# Side-chain substitutions in a nanobody directed at an Oceanospirillaceae cytoplasmic protein

The surface covered by the binder spans helices, strands and loops of the target, a cytoplasmic protein from Oceanospirillaceae. It includes aromatic residues near the C-terminus, a neighbouring stretch of strand, and loops rich in acidic side chains. The binder is a nanobody, with three variable loops (CDR1 to CDR3) carried on a framework. All structures and binding effects described here are inferred by computation, not observed.

Target sequence: MQIDDAPDEGVIAIPYERLDKATLDAIAEDFVTREGTDYGDVEYSLQDKIAQVIEQLRRGEATLLYDPVQQTCHIQLTATLRQFGWQP

Starting nanobody: EVQLVESGGGLVQPGGSLRLSCAASGGVGAFTIMGWFRQAPGKEREFVAAIMMRAGSTAYADSVKGRFTISADNSKNTAYLQMNSLKPEDTAVYYCAKPRDNGEADWGQGTLVTVSS

Predicted structure:
Amino acid sequence: MQIDDAPDEGVIAIPYERLDKATLDAIAEDFVTREGTDYGDVEYSLQDKIAQVIEQLRRGEATLLYDPVQQTCHIQLTATLRQFGWQP
Amino acid sequence: EVQLVESGGGLVQPGGSLRLSCAASGGVGAFTIMGWFRQAPGKEREFVAAIMMRAGSTAYADSVKGRFTISADNSKNTAYLQMNSLKPEDTAVYYCAKPRDNGEADWGQGTLVTVSS
């Protein structure tokens, strides 16, 4: 699946399994600590919240995006990508 | 909360062009998505185009590919929709939207585009 088939723009969805655990955990931690996510003041540890995001990735409810130009990753909800015209 | 302000709508003849702007009053991040939707009278709102503001990835509805171009000016937190080769079926209220990380979205108030033959 490609999120924009233009080779020069470069943002792609990648399988979360391609990242080592430390890298994936860091990306997931960044996502769960962003303002506006549904991971607020529930009685879960940070590690539990990270595990929830990784489970969302496994289920396809979240998509791991990679920008090869900036060499950065970002997690986005799959439903949001579809609503805004991408097919992750 | 981000506020979105659309501008640039108007009346244009078939084959004409318009450029819509959507300025975000709050901060936008590197992977922030901004997009355009439209709603014609009696129809459901439909997707038009979207951009990841800093990364530059774009998506378009099939009905506008080749005619519309979305772009970003990150110094102004503004997305633009250049609409060329306009047709009467492009007549609609055009809305800017920015998703939140929880699946909801912020919406602008809309700008009317009328393509009259």

Residues are numbered sequentially along each chain, not by an antibody scheme. Each step alters the working design, the best nanobody so far, and is compared with it.

## 1. Arg100Trp and Ala105Ile

Neither Arg100 nor Ala105, both in CDR3, makes steady contact with the target. With Arg100Trp and Ala105Ile, the nanobody is predicted to bind more tightly, and the pair enters the working design.

Trp100 rests against target Glu35 and Ile105 against target Phe84, while binder Lys98 gains a salt bridge to Glu35. Burying more surface under large nonpolar side chains probably helps, although their separate shares are unknown.

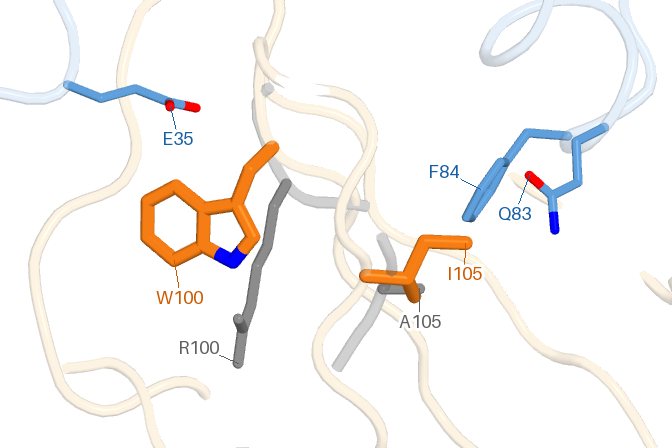
Arg100Trp and Ala105Ile with target Glu35, Gln83 and Phe84; in the close-ups, old side chains are gray, new ones orange and target residues blue. The close-ups each come from a single predicted structure, whose polar contacts are dashed; the discussion ignores those that don't recur across predictions.

## 2. Ala55Gln

Ala55, in CDR2, only grazes target Val11 and Asp67. The Ala55Gln substitution boosts predicted affinity and is carried forward.

Glutamine packs against both residues. Its longer, neutral side chain seems to span a gap that alanine leaves open, and its amide suits a partly polar site.

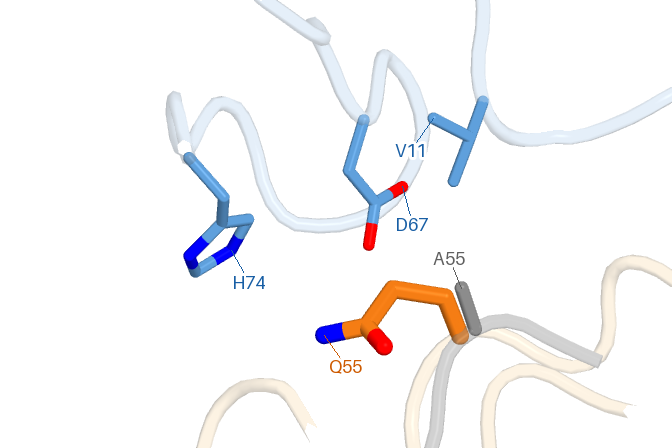
Ala55Gln with target Val11, Asp67 and His74.

## 3. Gly26Phe and Gly103Ser

Gly26, in CDR1, has no lasting target contact, and Gly103, in CDR3, brushes target Leu77 and Thr80. After Gly26Phe and Gly103Ser, the nanobody is expected to hold the target more loosely, so both glycines stay.

Phe26 finds no partner, Ser103 merely skims Leu77, and binder Ser57 loses its packing on target Val11. Replacing either glycine may restrict a backbone conformation that its loop needs.

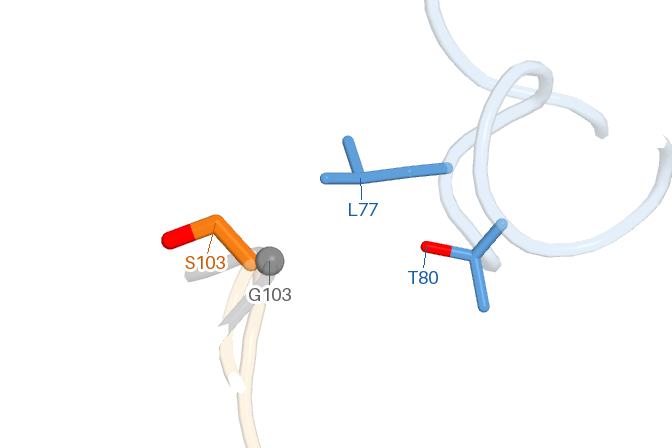
Gly103Ser with target Leu77 and Thr80.

## 4. Ser57Tyr

Ser57, in CDR2, lies against target Val11 and hydrogen-bonds to target Trp86. In the model, Ser57Tyr should lower affinity, and it is not retained.

Tyrosine gives up both interactions for glancing contacts, and binder Gln55 also leaves Val11. The rigid ring probably fits poorly where serine makes its hydrogen bond.

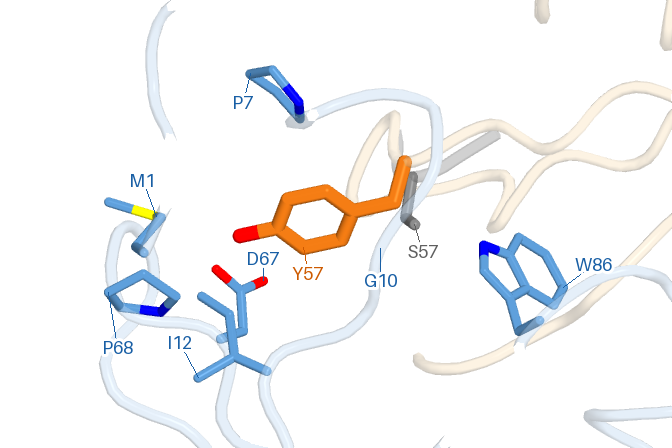
Ser57Tyr with target residues including Gly10, Ile12, Asp67, Pro68 and Trp86.

## 5. Ala50Leu

Ala50, in CDR2, sits against target Phe84 and Trp86. The Ala50Leu variant is predicted to bind far less tightly than the working design and is discarded.

No reliable binding geometry emerges, so its contacts cannot be described. The two aromatic rings plausibly leave room for little more than a methyl group.

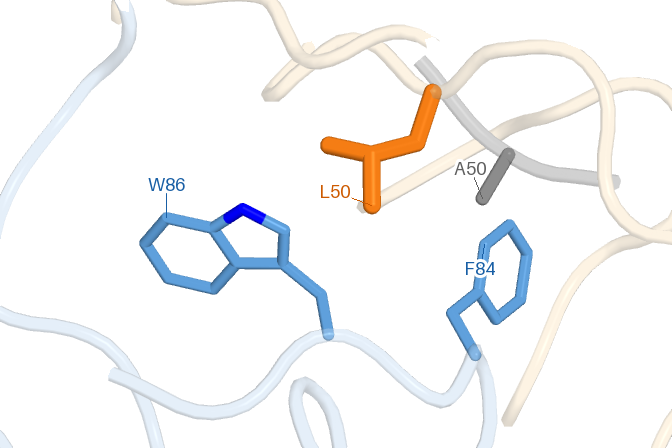
Ala50Leu with target Phe84 and Trp86.

## 6. Pro99Val and Trp100Arg

In CDR3, Pro99 contacts target Thr80 and Phe84, and Trp100 covers target Glu35. With Pro99Val and Trp100Arg, modelled binding is looser, and neither is kept.

Valine preserves proline's contacts, but arginine abandons Glu35 despite their opposite charges and only brushes target Gln76. Lost tryptophan packing would agree with step 1, though losing proline's rigidity could also contribute.

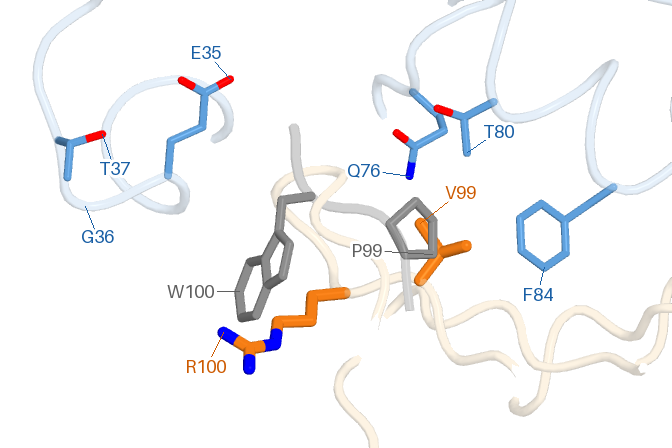
Pro99Val and Trp100Arg with target Glu35, Thr37, Gln76, Thr80 and Phe84.

## 7. Ser57Phe and Ile105Leu

Binder Ser57 engages target Val11 and Trp86, while binder Ile105 touches target Phe84. Ser57Phe and Ile105Leu together severely compromise predicted affinity, leaving the working design unchanged.

The nanobody shifts on the target. Phe57 meets Val11, Asp67 and Pro68 but cannot replace the hydrogen bond to Trp86, and Leu105 meets Gln83 and Phe84. Step 4 makes the ring the likelier cause, without excluding the leucine.

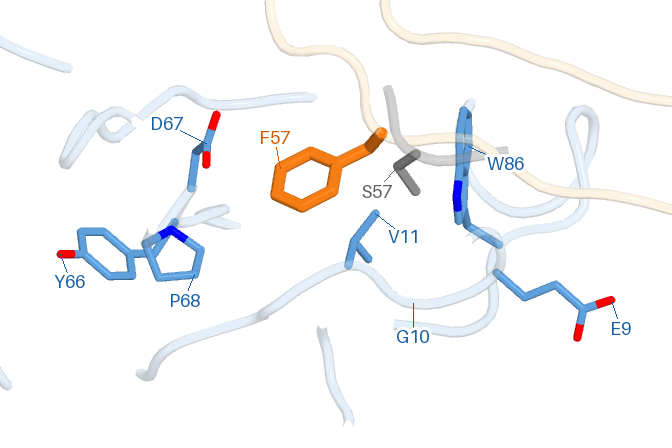
Ser57Phe with target residues including Val11, Asp67, Pro68 and Trp86.

## 8. Phe31Ile and Ala50Thr

The binder's Phe31, in CDR1, lies across target Arg34, Leu65, His74 and Gln76, and its Ala50 abuts target Phe84 and Trp86. After Phe31Ile and Ala50Thr, the predicted hold on the target is far looser, and both are dropped.

The nanobody is displaced, and Ile31 has no stable contact. Thr50 still touches both rings, but binder Ile33 and Ser57 lose Trp86. Crowding at position 50 would fit step 5, although the lost CDR1 contacts may matter too.

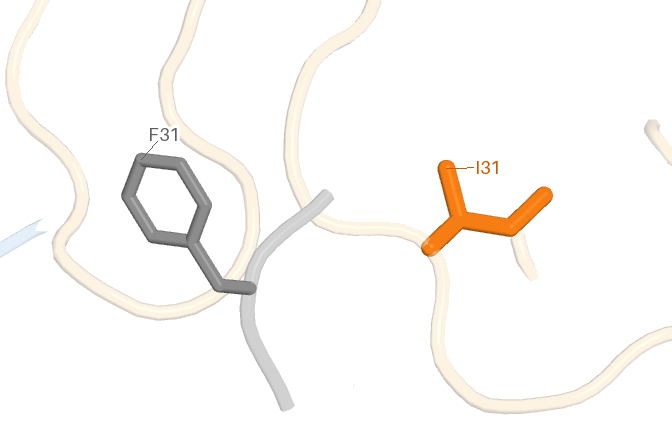
Phe31Ile, with the old binder laid onto the new pose and no target residue near enough to draw.

## 9. Gln55Ser and Gly103Asn

Binder Gln55 packs against target Val11 and Asp67, whereas binder Gly103 lightly touches target Leu77 and Thr80. By computation, Gln55Ser and Gly103Asn should lower affinity sharply, so the pair is set aside.

Serine scarcely reaches Val11, Asn103 only grazes Leu77, and binder Asp101 loses its salt bridge to target Arg34. Shortening residue 55 probably undoes the gain of step 2, and losing the glycine may add to the cost.

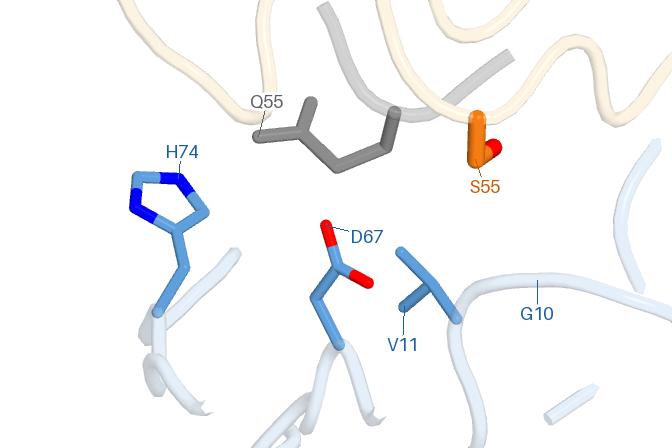
Gln55Ser with target Gly10, Val11, Asp67 and His74.

## 10. Ala30Ser

Ala30, in CDR1, makes only marginal contact with target His74. The Ala30Ser variant is expected to bind about as tightly as the working design, which keeps alanine.

Serine's contact is equally faint, suggesting that an added hydroxyl has little to act on here.

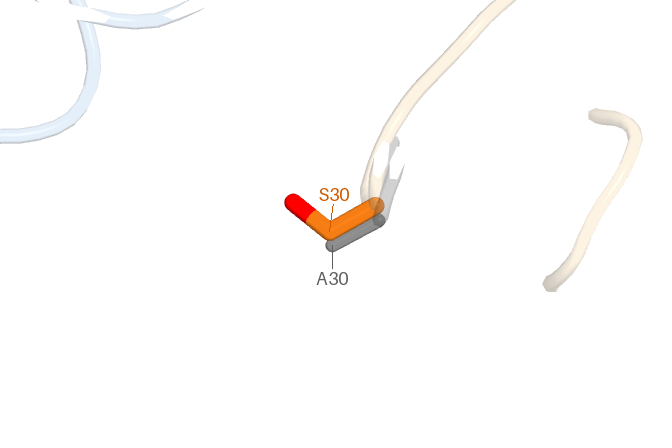
Ala30Ser, with no target residue close enough to be shown.

## 11. Ser57Arg and Ala59Ile

In CDR2, Ser57 contacts target Val11 and Trp86, and Ala59 rests on target Gly85 and Trp86. With Ser57Arg and Ala59Ile, the nanobody is predicted to bind more loosely, and neither is adopted.

Arginine forms a salt bridge with target Asp4 and a hydrogen bond to the Val11 backbone, but relinquishes Trp86. Isoleucine keeps alanine's partners. Either the lost Trp86 bond or extra bulk at position 59 may outweigh the new ion pair.

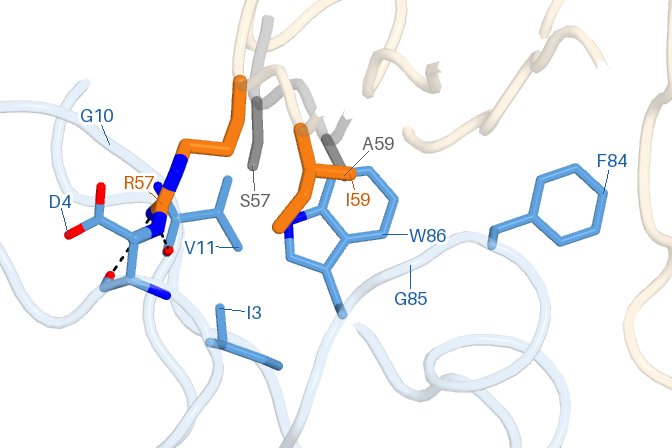
Ser57Arg and Ala59Ile with target Asp4, Val11, Gly85 and Trp86.

## 12. Phe31Tyr and Asp101Asn

Binder Phe31 contacts target Arg34, Leu65, His74 and Gln76. Binder Asp101, in CDR3, packs against the target's own Phe31 and forms a salt bridge with Arg34. Phe31Tyr and Asp101Asn together boost computed affinity, and both join the working design.

Tyr31 keeps Arg34 and His74 and hydrogen-bonds through its backbone to Gln76. Asn101 trades the salt bridge for a hydrogen bond to the backbone of target Phe31 and packs on target Thr37. A neutral amide, which can donate hydrogen bonds, may suit this largely acidic region better, but the substitutions are not separated here.

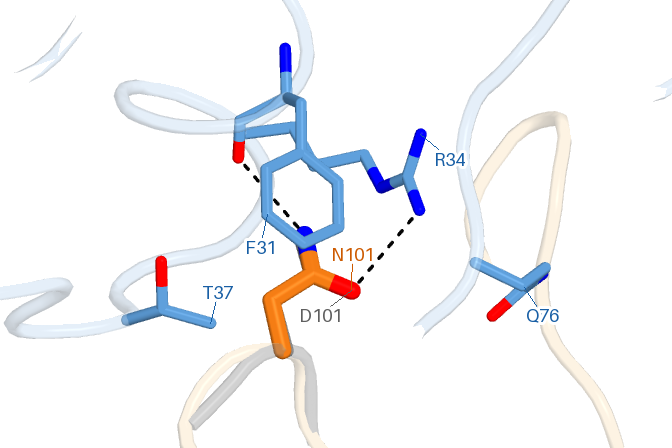
Asp101Asn with target Phe31, Arg34, Thr37 and Gln76.

## 13. Ala97Ile

Ala97, at the base of CDR3, touches target Phe84. After Ala97Ile, the nanobody is predicted to hold the target far more loosely, so alanine remains.

Isoleucine still contacts Phe84, but binder Met52 and Gln55 lose target Val11, and binder Ile33 loses target Gln76. New hydrogen bonds elsewhere apparently fail to compensate. The branched side chain probably crowds Phe84 and disturbs the wider fit.

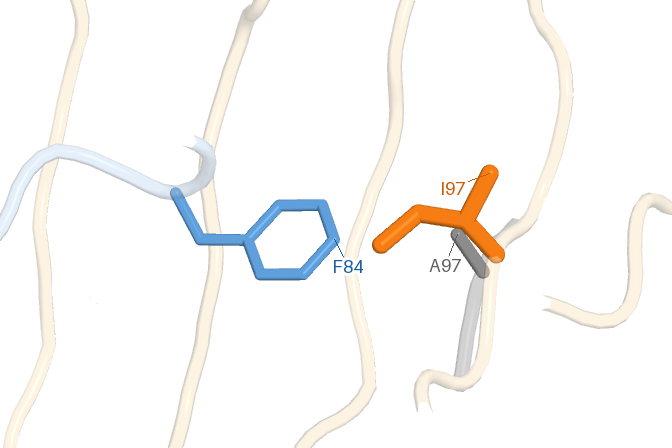
Ala97Ile with target Phe84.

## 14. Ser57Lys

Binder Ser57 now hydrogen-bonds to target Trp86 and to the backbone of target Glu9. In silico, Ser57Lys should leave affinity essentially unaltered, and the working design keeps serine.

Lysine bonds to the target's Val11 backbone and packs along Val11 and Trp86, while the backbone of binder Thr58 gains a hydrogen bond to Trp86. Unlike the earlier replacements, this flexible chain stays firmly against Trp86, which may explain why it is tolerated.

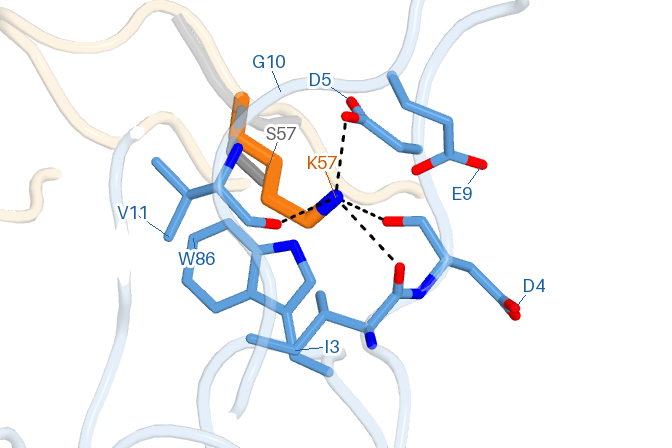
Ser57Lys with target residues including Glu9, Val11 and Trp86.

## 15. Thr32Asp and Ala59Phe

Thr32, in CDR1, hydrogen-bonds to target Glu35, and binder Ala59 lies on target Gly85 and Trp86. The variant with Thr32Asp and Ala59Phe is expected to bind less tightly and is not carried forward.

Asp32 gains a salt bridge to target Arg34 but brings negative charge close to Glu35, and binder Tyr31 loses Arg34, His74 and Gln76. Phe59 finds no new partner. Repulsion, the disturbed CDR1 or bulk at position 59 could each contribute.

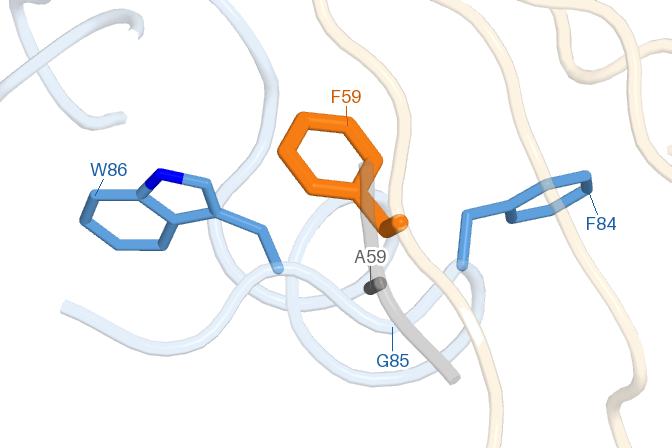
Ala59Phe with target Phe84, Gly85 and Trp86.

## 16. Tyr31Asn

Binder Tyr31 packs against target Arg34 and His74, with a backbone hydrogen bond to target Gln76. With Tyr31Asn, modelled binding is much like that of the working design, which retains tyrosine.

Asparagine loses Arg34 but preserves the His74 and Gln76 interactions, and binder Gln55 gains contact with His74. The ring therefore seems dispensable provided those contacts survive, as they do not with isoleucine in step 8.

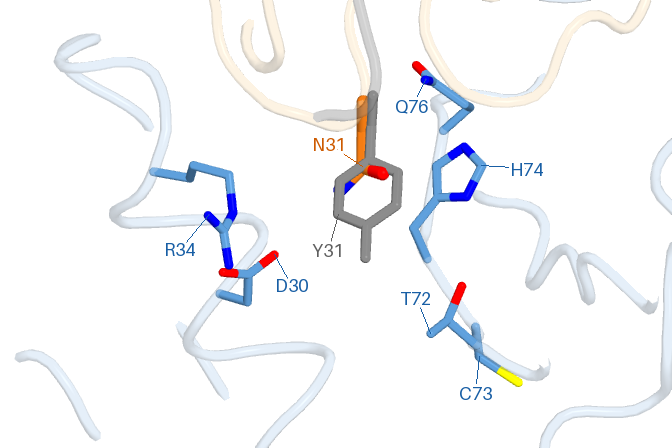
Tyr31Asn with target residues including Arg34, His74 and Gln76.

## What the target asks of a binder

The best design is the one reached in step 12, carrying Phe31Tyr, Ala55Gln, Arg100Trp, Asp101Asn and Ala105Ile. It is predicted to bind far more tightly than the starting nanobody, with a confidently modelled interface.

Final nanobody: EVQLVESGGGLVQPGGSLRLSCAASGGVGAYTIMGWFRQAPGKEREFVAAIMMRQGSTAYADSVKGRFTISADNSKNTAYLQMNSLKPEDTAVYYCAKPWNNGEIDWGQGTLVTVSS

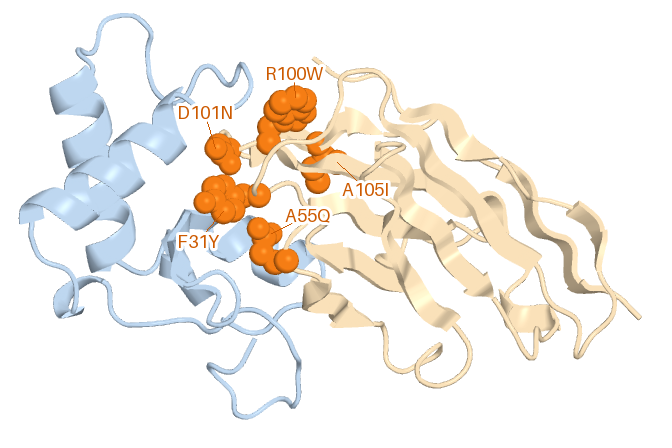
The final complex, with the target pale blue, the binder pale orange and side chains that differ from the start as orange spheres.

The predictions favor a close nonpolar enclosure of target Phe84 and Trp86, supplied by binder Ile33, Phe37, Phe47, Ala50, Met52, Ala59, Ala97, Pro99 and Ile105. Positions 50 and 97 need to stay small. Enlarging residue 59 or replacing Gly103 also looks unfavorable, though both changes occur only in pairs.

Around this core, the models favor glutamine's reach at binder position 55, toward target Val11, and serine or lysine at 57, maintaining contact with Trp86. Position 31 accepts tyrosine or asparagine against target His74 and Gln76. Target Glu35 is well served by binder Thr32, Lys98 and Trp100, with neutral Asn101 nearby.

The changes to avoid, on these predictions, are added bulk where alanine already touches the aromatic pair, rings at position 57 and, more tentatively, negative charge beside Glu35. A new salt bridge does not by itself signal better predicted binding when established contacts are lost.